# Minibinder design against UPF0235 protein HRbin27_00914

Target, the bacterial UPF0235 protein HRbin27_00914: MSLQLTEHRDGSIEFWVHLQPRAARTELAGLRDGALVVRVQSPPVDGAANEALRRFLAELLHVPSRQIAITAGARCRRKRVRVAGVRASDLRQLTASDADD

Starting binder: QNPLMILFVYLQNRVSDAVDEYELRAAAGGAGAAAALARIARQIRRLRRRAEVLIRQLRRQREQNGDQDEEEEAELEELERIVRQLRRRYA

Predicted complex (target, then binder):
Amino acid sequence: MSLQLTEHRDGSIEFWVHLQPRAARTELAGLRDGALVVRVQSPPVDGAANEALRRFLAELLHVPSRQIAITAGARCRRKRVRVAGVRASDLRQLTASDADD
Amino acid sequence: QNPLMILFVYLQNRVSDAVDEYELRAAAGGAGAAAALARIARQIRRLRRRAEVLIRQLRRQREQNGDQDEEEEAELEELERIVRQLRRRYA
Repeated sequence: MSLQLTEHRDGSIEFWVHLQPRAARTELAGLRDGALVVRVQSPPVDGAANEALRRFLAELLHVPSRQIAITAGARCRRKRVRVAGVRASDLRQLTASDADD
Repeated sequence: QNPLMILFVYLQNRVSDAVDEYELRAAAGGAGAAAALARIARQIRRLRRRAEVLIRQLRRQREQNGDQDEEEEAELEELERIVRQLRRRYA
């Protein structure tokens, strides 16, 4: 099972994230149906969760958070994310053997 | 404030909660697991049917308004995918 990605001509990449709320900390939790599962502390339907997700992914992918946008599902548990400045292989590595070490 | 979009967010969250509950209960097992899973599956099926009605209403509304907001279309397409998966898994 692998993360489903959409690669755009401008080099940016989009994928779906499924948020699981009420976690002790923000962390990767694998894949569900081709979407990246991320646990978050706050409810997934407000701006705080969106900012937390953007910061988490920015740290994880080593890019500025301004290069990460939520392009759909801003108030939903499923959010479409667009990332600039990363390669598809970098994103797929997140889920291949991610013990995050 | 579009009332159908408010309901959309609510139902998607309720479906996600119910599926997460089902998977957690299935992993835990134990006495009464079969009965608990059946109850949760019935809730998922009820939520799925409500989502199907909502999808039809939203499709009609967007057609009538000529609304082509790509973000909302992507969200609606994703809910349709989820509904199809729920139909297969929790028939």

All structures and effects described here were predicted by computer and assessed at the binding interface, not measured.

Mutant 1. A74M replaced binder Ala74, in helix 3, which grazed target Trp16, Ala72 and Arg80. With A74M introduced, the predicted affinity for the target fell. No reliable pose emerged, possibly because methionine was too long for the space beside those residues.

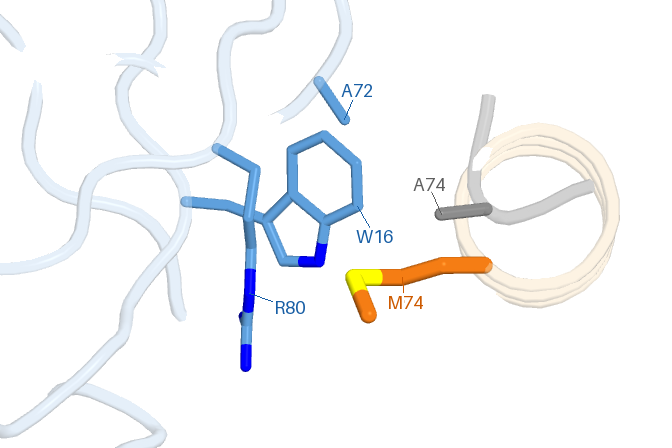
A74M near target Trp16, Ala72 and Arg80, with the old side chain gray, the new one orange and target residues blue. Each close-up shows one of several predicted models, with close polar atoms joined by dashes; the text follows the consensus of the predictions, so the two can differ.

Mutant 2. Q12R and Q85N changed two binder glutamines. Gln12, in helix 1, lay against target Cys76 and hydrogen-bonded to the target's Arg78 backbone, while Gln85, in helix 3, rested on target Asp33. In the computational screen, the pair was predicted to weaken binding. The pose was uncertain. An added arginine may have been repelled by this arginine-rich surface, though neither mutation was tested alone.

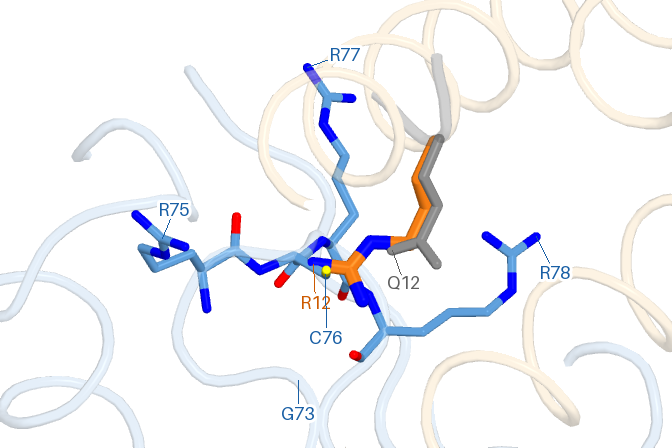
Q12R, overlaid on the earlier pose, near target Arg75, Cys76, Arg77 and Arg78.

Mutant 3. M5Y and S16W both fell in helix 1. Binder Met5 had no stable contact, and Ser16 touched target Arg77 and hydrogen-bonded to target Arg78. In the modelled complex, this variant bound more favorably than the running best, and both mutations were kept. Binder Trp16 spread across target His18, Arg32, Arg77 and Arg78, while Tyr5 brushed target Arg75. Binder Arg81 reached target Asp33, and binder Asp20 lost its salt bridge to target Arg32. Aromatic rings pack well against arginine, which may have helped.

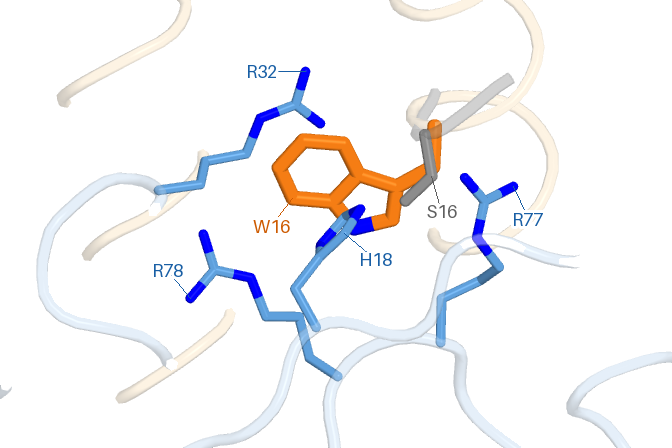
S16W near target His18, Arg32, Arg77 and Arg78.

Mutant 4. Q12R, E78R and Q85K made three binder positions basic. Gln12 had touched target Cys76, Gln85 had hydrogen-bonded to target Asp33, and Glu78, in helix 3, had rested on target Trp16 and formed a salt bridge with target Arg78. The binder with these mutations was predicted to underperform the running best by a wide margin. It could not be placed reliably, plausibly because it lost a salt bridge and brought positive charge to a positive surface.

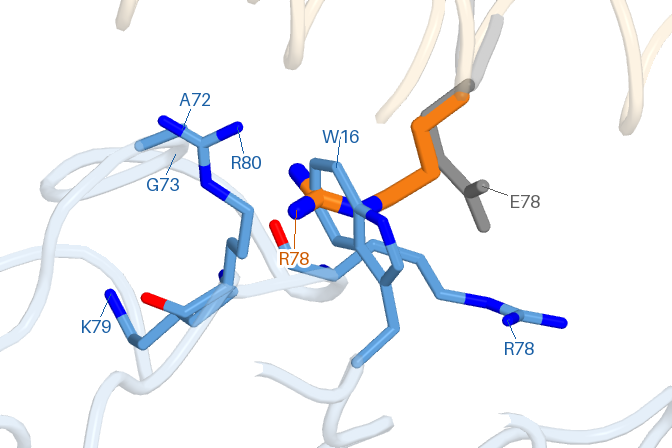
E78R, overlaid on the earlier pose, near target Trp16, Arg78 and Arg80.

Mutant 5. Q85I replaced binder Gln85, which packed against and hydrogen-bonded to target Asp33. As long as Q85I was included, the binder was expected to outbind the running best, and it was carried forward. Ile85 kept the packing without the hydrogen bond, suggesting that a nonpolar contact sufficed here. Binder Asp20 regained its salt bridge to target Arg32, while binder Arg81 left target Asp33.

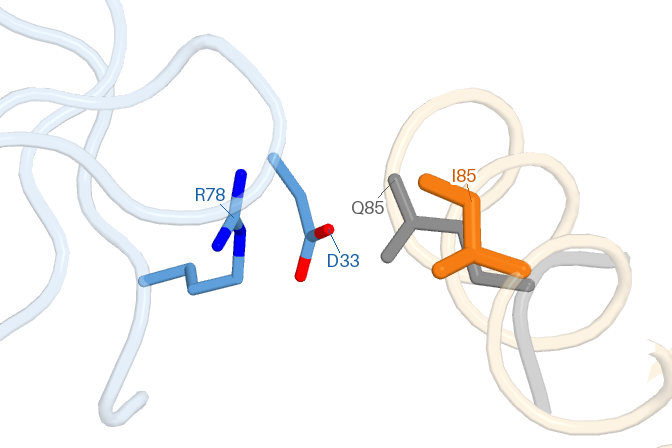
Q85I near target Asp33 and Arg78.

Mutant 6. E75K and I82M both lay in helix 3. Binder Glu75 sat against target Ala72 and Gly73, hydrogen-bonding to the Gly73 backbone, and binder Ile82 packed against target Arg78. With both introduced, the computed affinity fell sharply. No dependable pose was found. Lysine cannot accept a hydrogen bond as glutamate does, but methionine may have shared the blame.

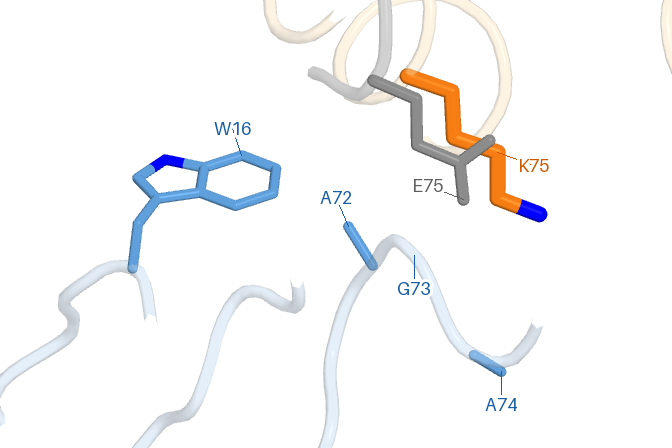
E75K, overlaid on the earlier pose, near target Trp16, Ala72 and Gly73.

Mutant 7. I6E, W16S and A31G were combined. In helix 1, binder Ile6 grazed target Arg75, and binder Trp16 covered target His18, Arg77 and Arg78. Binder Ala31, in a loop, had no stable contact. The set was predicted to strengthen binding and was retained. Glu6 formed a salt bridge with target Arg75, a likely contributor, while Ser16 touched only target Arg77 and Gly31 stayed clear. Binder Asn13 gained contact with target Arg77, and binder Asp20 a hydrogen bond to target His18. The binder's tryptophan thus appeared dispensable.

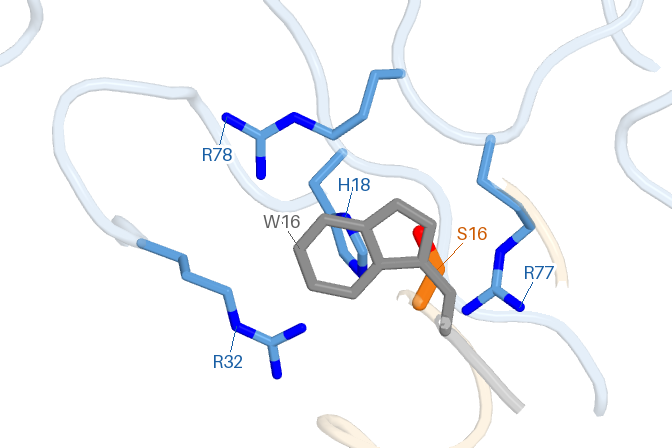
W16S near target His18, Arg32, Arg77 and Arg78.

Mutant 8. L79F enlarged binder Leu79, a helix 3 residue with no lasting target contact. In the modelled complex, the variant bound more favorably than the running best and replaced it. Phe79 made no lasting contact either, so the interface did not explain the gain. Better packing within the binder was one possibility.

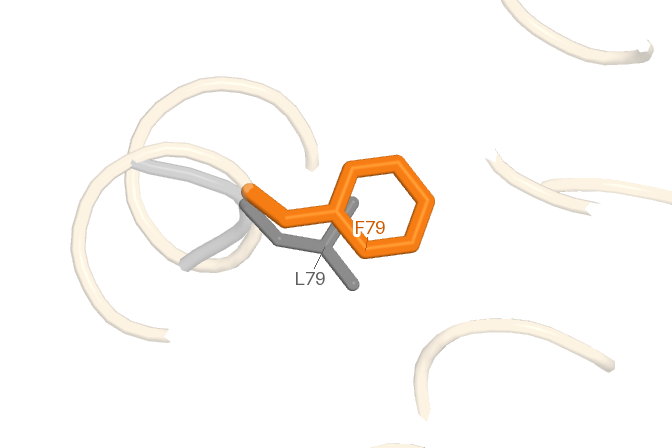
L79F, with no target residue close enough to be drawn.

Mutant 9. E6K, Q12L and N13Y altered helix 1. Binder Glu6 paired with target Arg75, Gln12 touched target Cys76 and hydrogen-bonded to the target's Arg77 backbone, and Asn13 lay against that arginine. This binder was predicted to fall far short of the running best. Lys6 had no stable contact, Leu12 kept only the Cys76 packing, and Tyr13 reached target Pro44, Val45 and Arg77. The extra packing apparently did not offset the lost salt bridge and hydrogen bond.

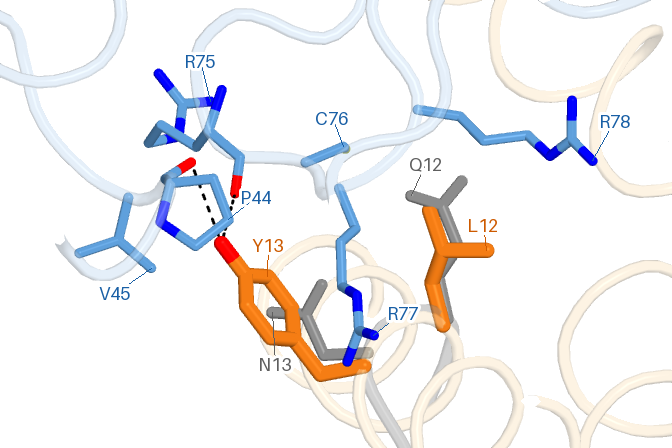
N13Y and Q12L near target Pro44, Val45, Cys76 and Arg77.

Mutant 10. E78W replaced binder Glu78, which packed against target Trp16 and Arg78 and formed a salt bridge with the latter. With E78W included, the binder was expected to trail the running best badly. Tryptophan kept both packing contacts but had no charge to offer, pointing to the salt bridge as the important feature. Binder Gln12 also lost its backbone hydrogen bond. A new contact between binder Val9 and target Cys76 did not compensate, nor did the separation of binder Arg81 from the like-charged target Arg78.

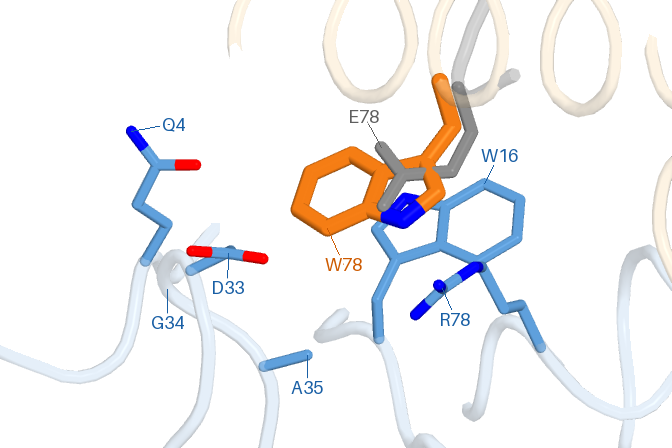
E78W near target Trp16, Asp33 and Arg78.

Mutant 11. Q12S, E23I and Q43E came together. Binder Gln12 contacted target Cys76 and the Arg77 backbone, Glu23 in helix 1 formed a salt bridge with target Arg32, and Gln43 in helix 2 had no stable contact. With all three introduced, the predicted affinity rose, and they were carried forward. Ser12 only brushed target Cys76, Ile23 packed against target Arg32, and Glu43 stayed clear. Binder Asn13 gained packing on target Cys76 and a hydrogen bond to the target's Arg75 backbone, perhaps given room by the smaller serine. Binder Asp20 lost its salt bridge to target Arg77.

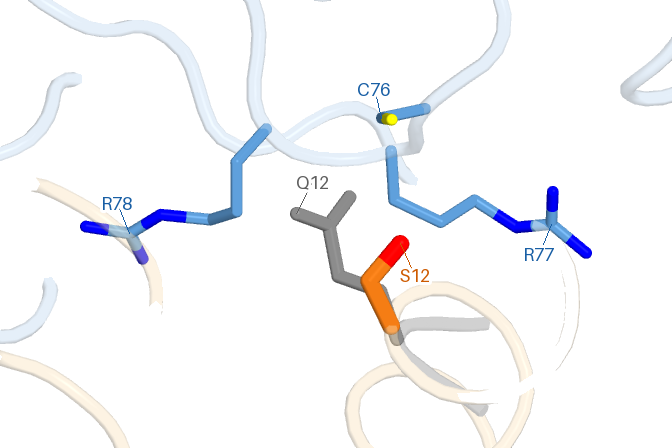
Q12S near target Cys76, Arg77 and Arg78.

Mutant 12. V9Q, E71K and E75Y spanned helices 1 and 3. Binder Val9 rested on target Arg75, Glu71 on target Thr71 and Ala72, and Glu75 on target Ala72 and Gly73, with its hydrogen bond to Gly73. The screen predicted weaker binding. Gln9 shifted to target Cys76, Lys71 kept only target Thr71, and Tyr75 touched target Trp16, Gly73, Cys76 and Arg78 without the hydrogen bond. Binder Glu6 lost its salt bridge, and binder Asp20 traded target Gln20 for Arg77. Broader packing again seemed a poor exchange for polar contacts.

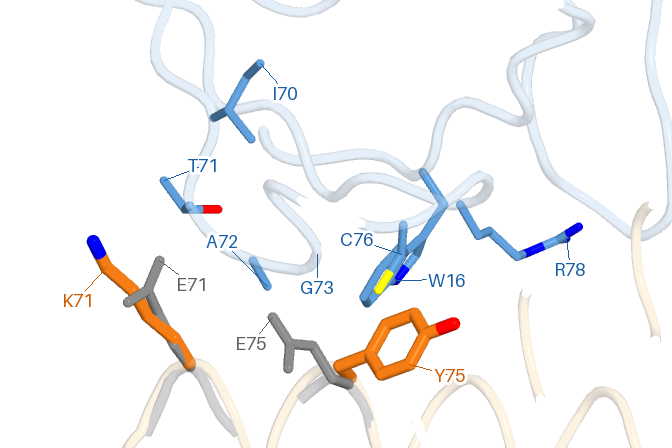
E75Y and E71K near target Trp16, Thr71, Ala72, Gly73, Cys76 and Arg78.

Mutant 13. F8S and E75R replaced binder Phe8, which skimmed target Cys76 from helix 1, and binder Glu75, the partner of target Gly73. In the modelled complex, the variant bound far less favorably than the running best. Its pose was unresolved. Charge reversal at binder position 75 was a plausible cause, though losing the phenylalanine could also have mattered.

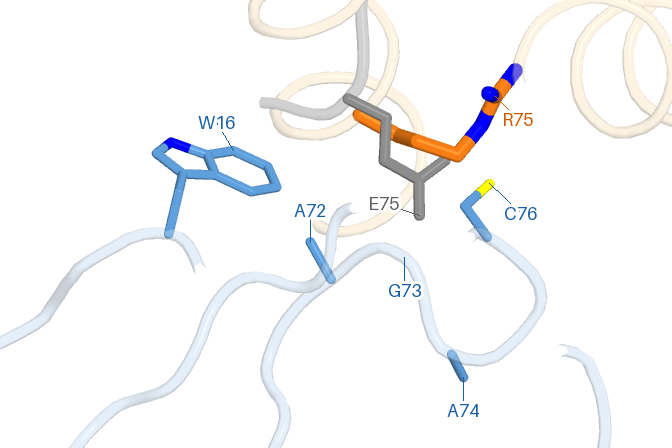
E75R, near target Trp16, Ala72, Gly73 and Cys76.

Mutant 14. E75K alone replaced binder Glu75, with its packing on target Ala72 and Gly73 and its backbone hydrogen bond. The binder with E75K was predicted to underperform the running best. Lys75 kept the packing but not the hydrogen bond. This suggested that the acidic group mattered, consistent with the tyrosine and arginine variants.

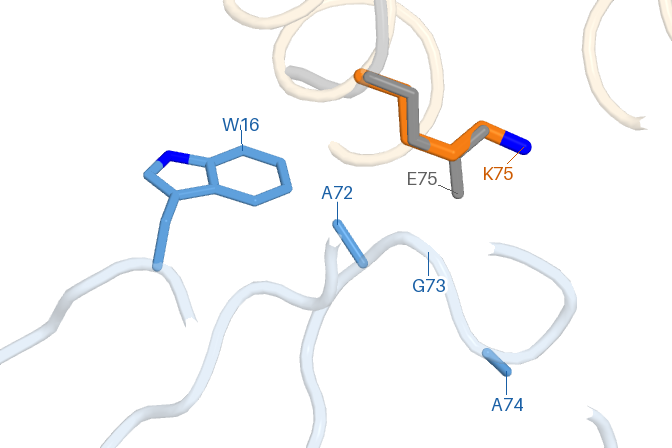
E75K near target Trp16, Ala72 and Gly73.

Mutant 15. Y5Q, N13Q and E78V were combined. Binder Tyr5 grazed target Arg75, and Asn13 packed against target Cys76 and Arg77 while hydrogen-bonding to the Arg75 and Arg77 backbones. Binder Glu78 lay on target Trp16 and paired with target Arg78. With these included, binding was expected to be much weaker. No trustworthy pose emerged. Valine could not form the salt bridge, and glutamine may have been too long for asparagine's hydrogen bonds.

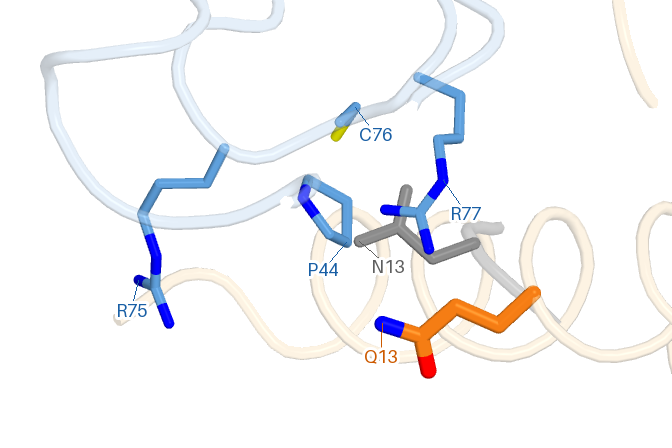
N13Q, overlaid on the earlier pose, near target Arg75, Cys76 and Arg77.

Mutant 16. E6Q and R89K changed two salt-bridging binder residues: Glu6, paired with target Arg75, and Arg89 in helix 3, paired with target Asp33. With both introduced, the computed affinity dropped steeply. The binder could not be positioned with confidence. Lysine kept its charge whereas glutamine did not, making E6Q the likelier cause, though it was not isolated.

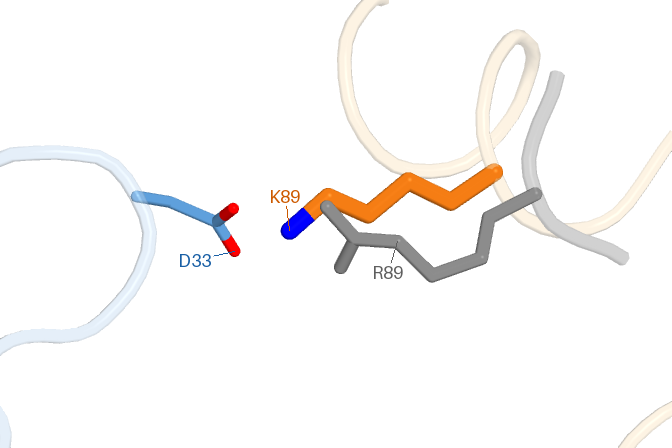
R89K, overlaid on the earlier pose, near target Asp33.

Mutant 17. Y5L, F8I and D20N lay along helix 1. Binder Tyr5 and Phe8 lightly touched target Arg75 and Cys76, respectively. Binder Asp20 hydrogen-bonded to target His18 and Gln20 and formed a salt bridge with target Arg32. The set was predicted to weaken binding greatly. The binder took a different pose, with Leu5 and Ile8 out of stable contact and Asn20 hydrogen-bonded to target Arg54 and the Ile70 backbone. Losing the aspartate's charge may have removed an anchor.

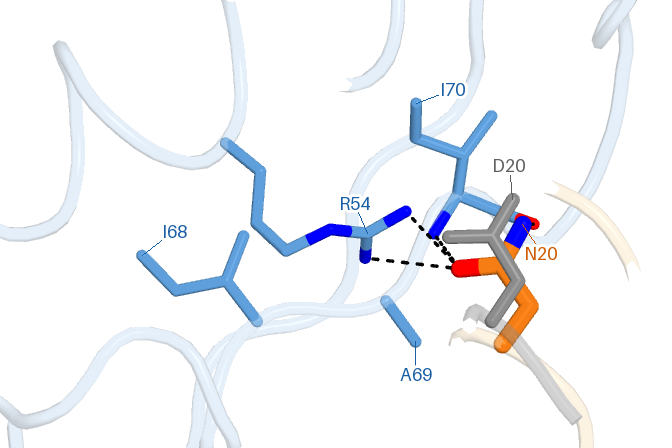
D20N, with the old binder overlaid on the new pose, near target Arg54 and Ile70.

Mutant 18. F8R and E78Q replaced binder Phe8, at the edge of target Cys76, and binder Glu78, against target Trp16 and Arg78. In the modelled complex, this variant bound much less favorably than the running best. Binder Arg8 still skimmed target Cys76, but Gln78 kept only target Trp16. Binder Val9 gained contact with Cys76 as Asn13 lost it. As with tryptophan at position 78, the missing salt bridge was the likeliest explanation.

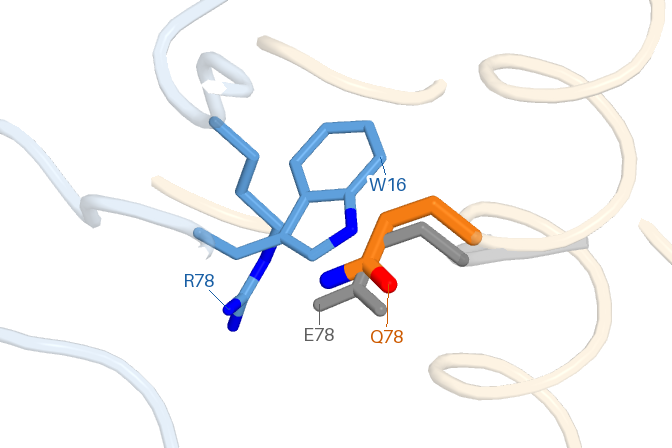
E78Q near target Trp16 and Arg78.

The best design overall was mutant 11, which carried M5Y, I6E, Q12S, E23I, A31G, Q43E, L79F and Q85I. It had a confidently modelled interface and was predicted to bind far better than the starting binder.

Final binder: QNPLYELFVYLSNRVSDAVDEYILRAAAGGGGAAAALARIAREIRRLRRRAEVLIRQLRRQREQNGDQDEEEEAELEEFERIVRILRRRYA

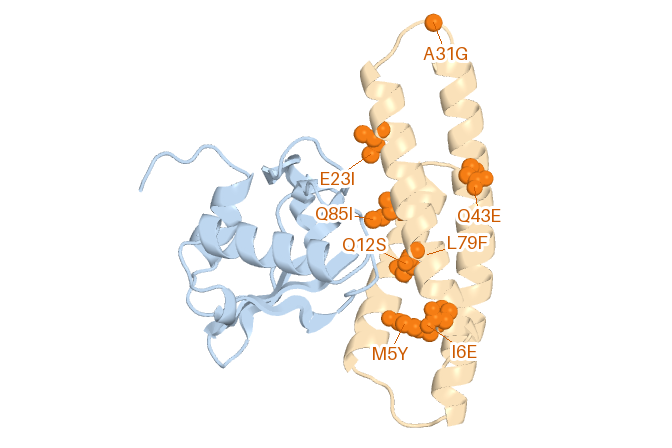
The final complex, with the target pale blue, the binder pale orange and side chains that differ from the start as orange spheres.

Against this arginine-rich target, the predictions favored acidic side chains on binder helices 1 and 3. Single mutations gave the clearest support to binder Glu78, paired with target Arg78, and binder Glu75, hydrogen-bonded to the target's Gly73 backbone. Combined mutations also pointed to binder Glu6 against target Arg75, and binder Asp20 against target His18, Gln20 and Arg32. Binder Asp17 and Glu70 formed salt bridges with target Arg77 and Arg80 but were never varied. The favored basic contact was binder Arg89, opposite target Asp33.

Elsewhere on the binder, the predictions favored small polar residues beside the target's Arg75 to Arg77 loop: Ser12, Ser16 and especially the backbone-bonding Asn13. Nonpolar packing came from Val9, Ile23, Ile82 and Ile85, against target Arg75, Arg32, Arg78 and Asp33, respectively, while Phe79 helped without steady contact. The predictions disfavored enlarging binder Ala74, adding positive charge near the target's arginines, and giving up the acids at binder positions 6, 20, 75 or 78, even for broader packing.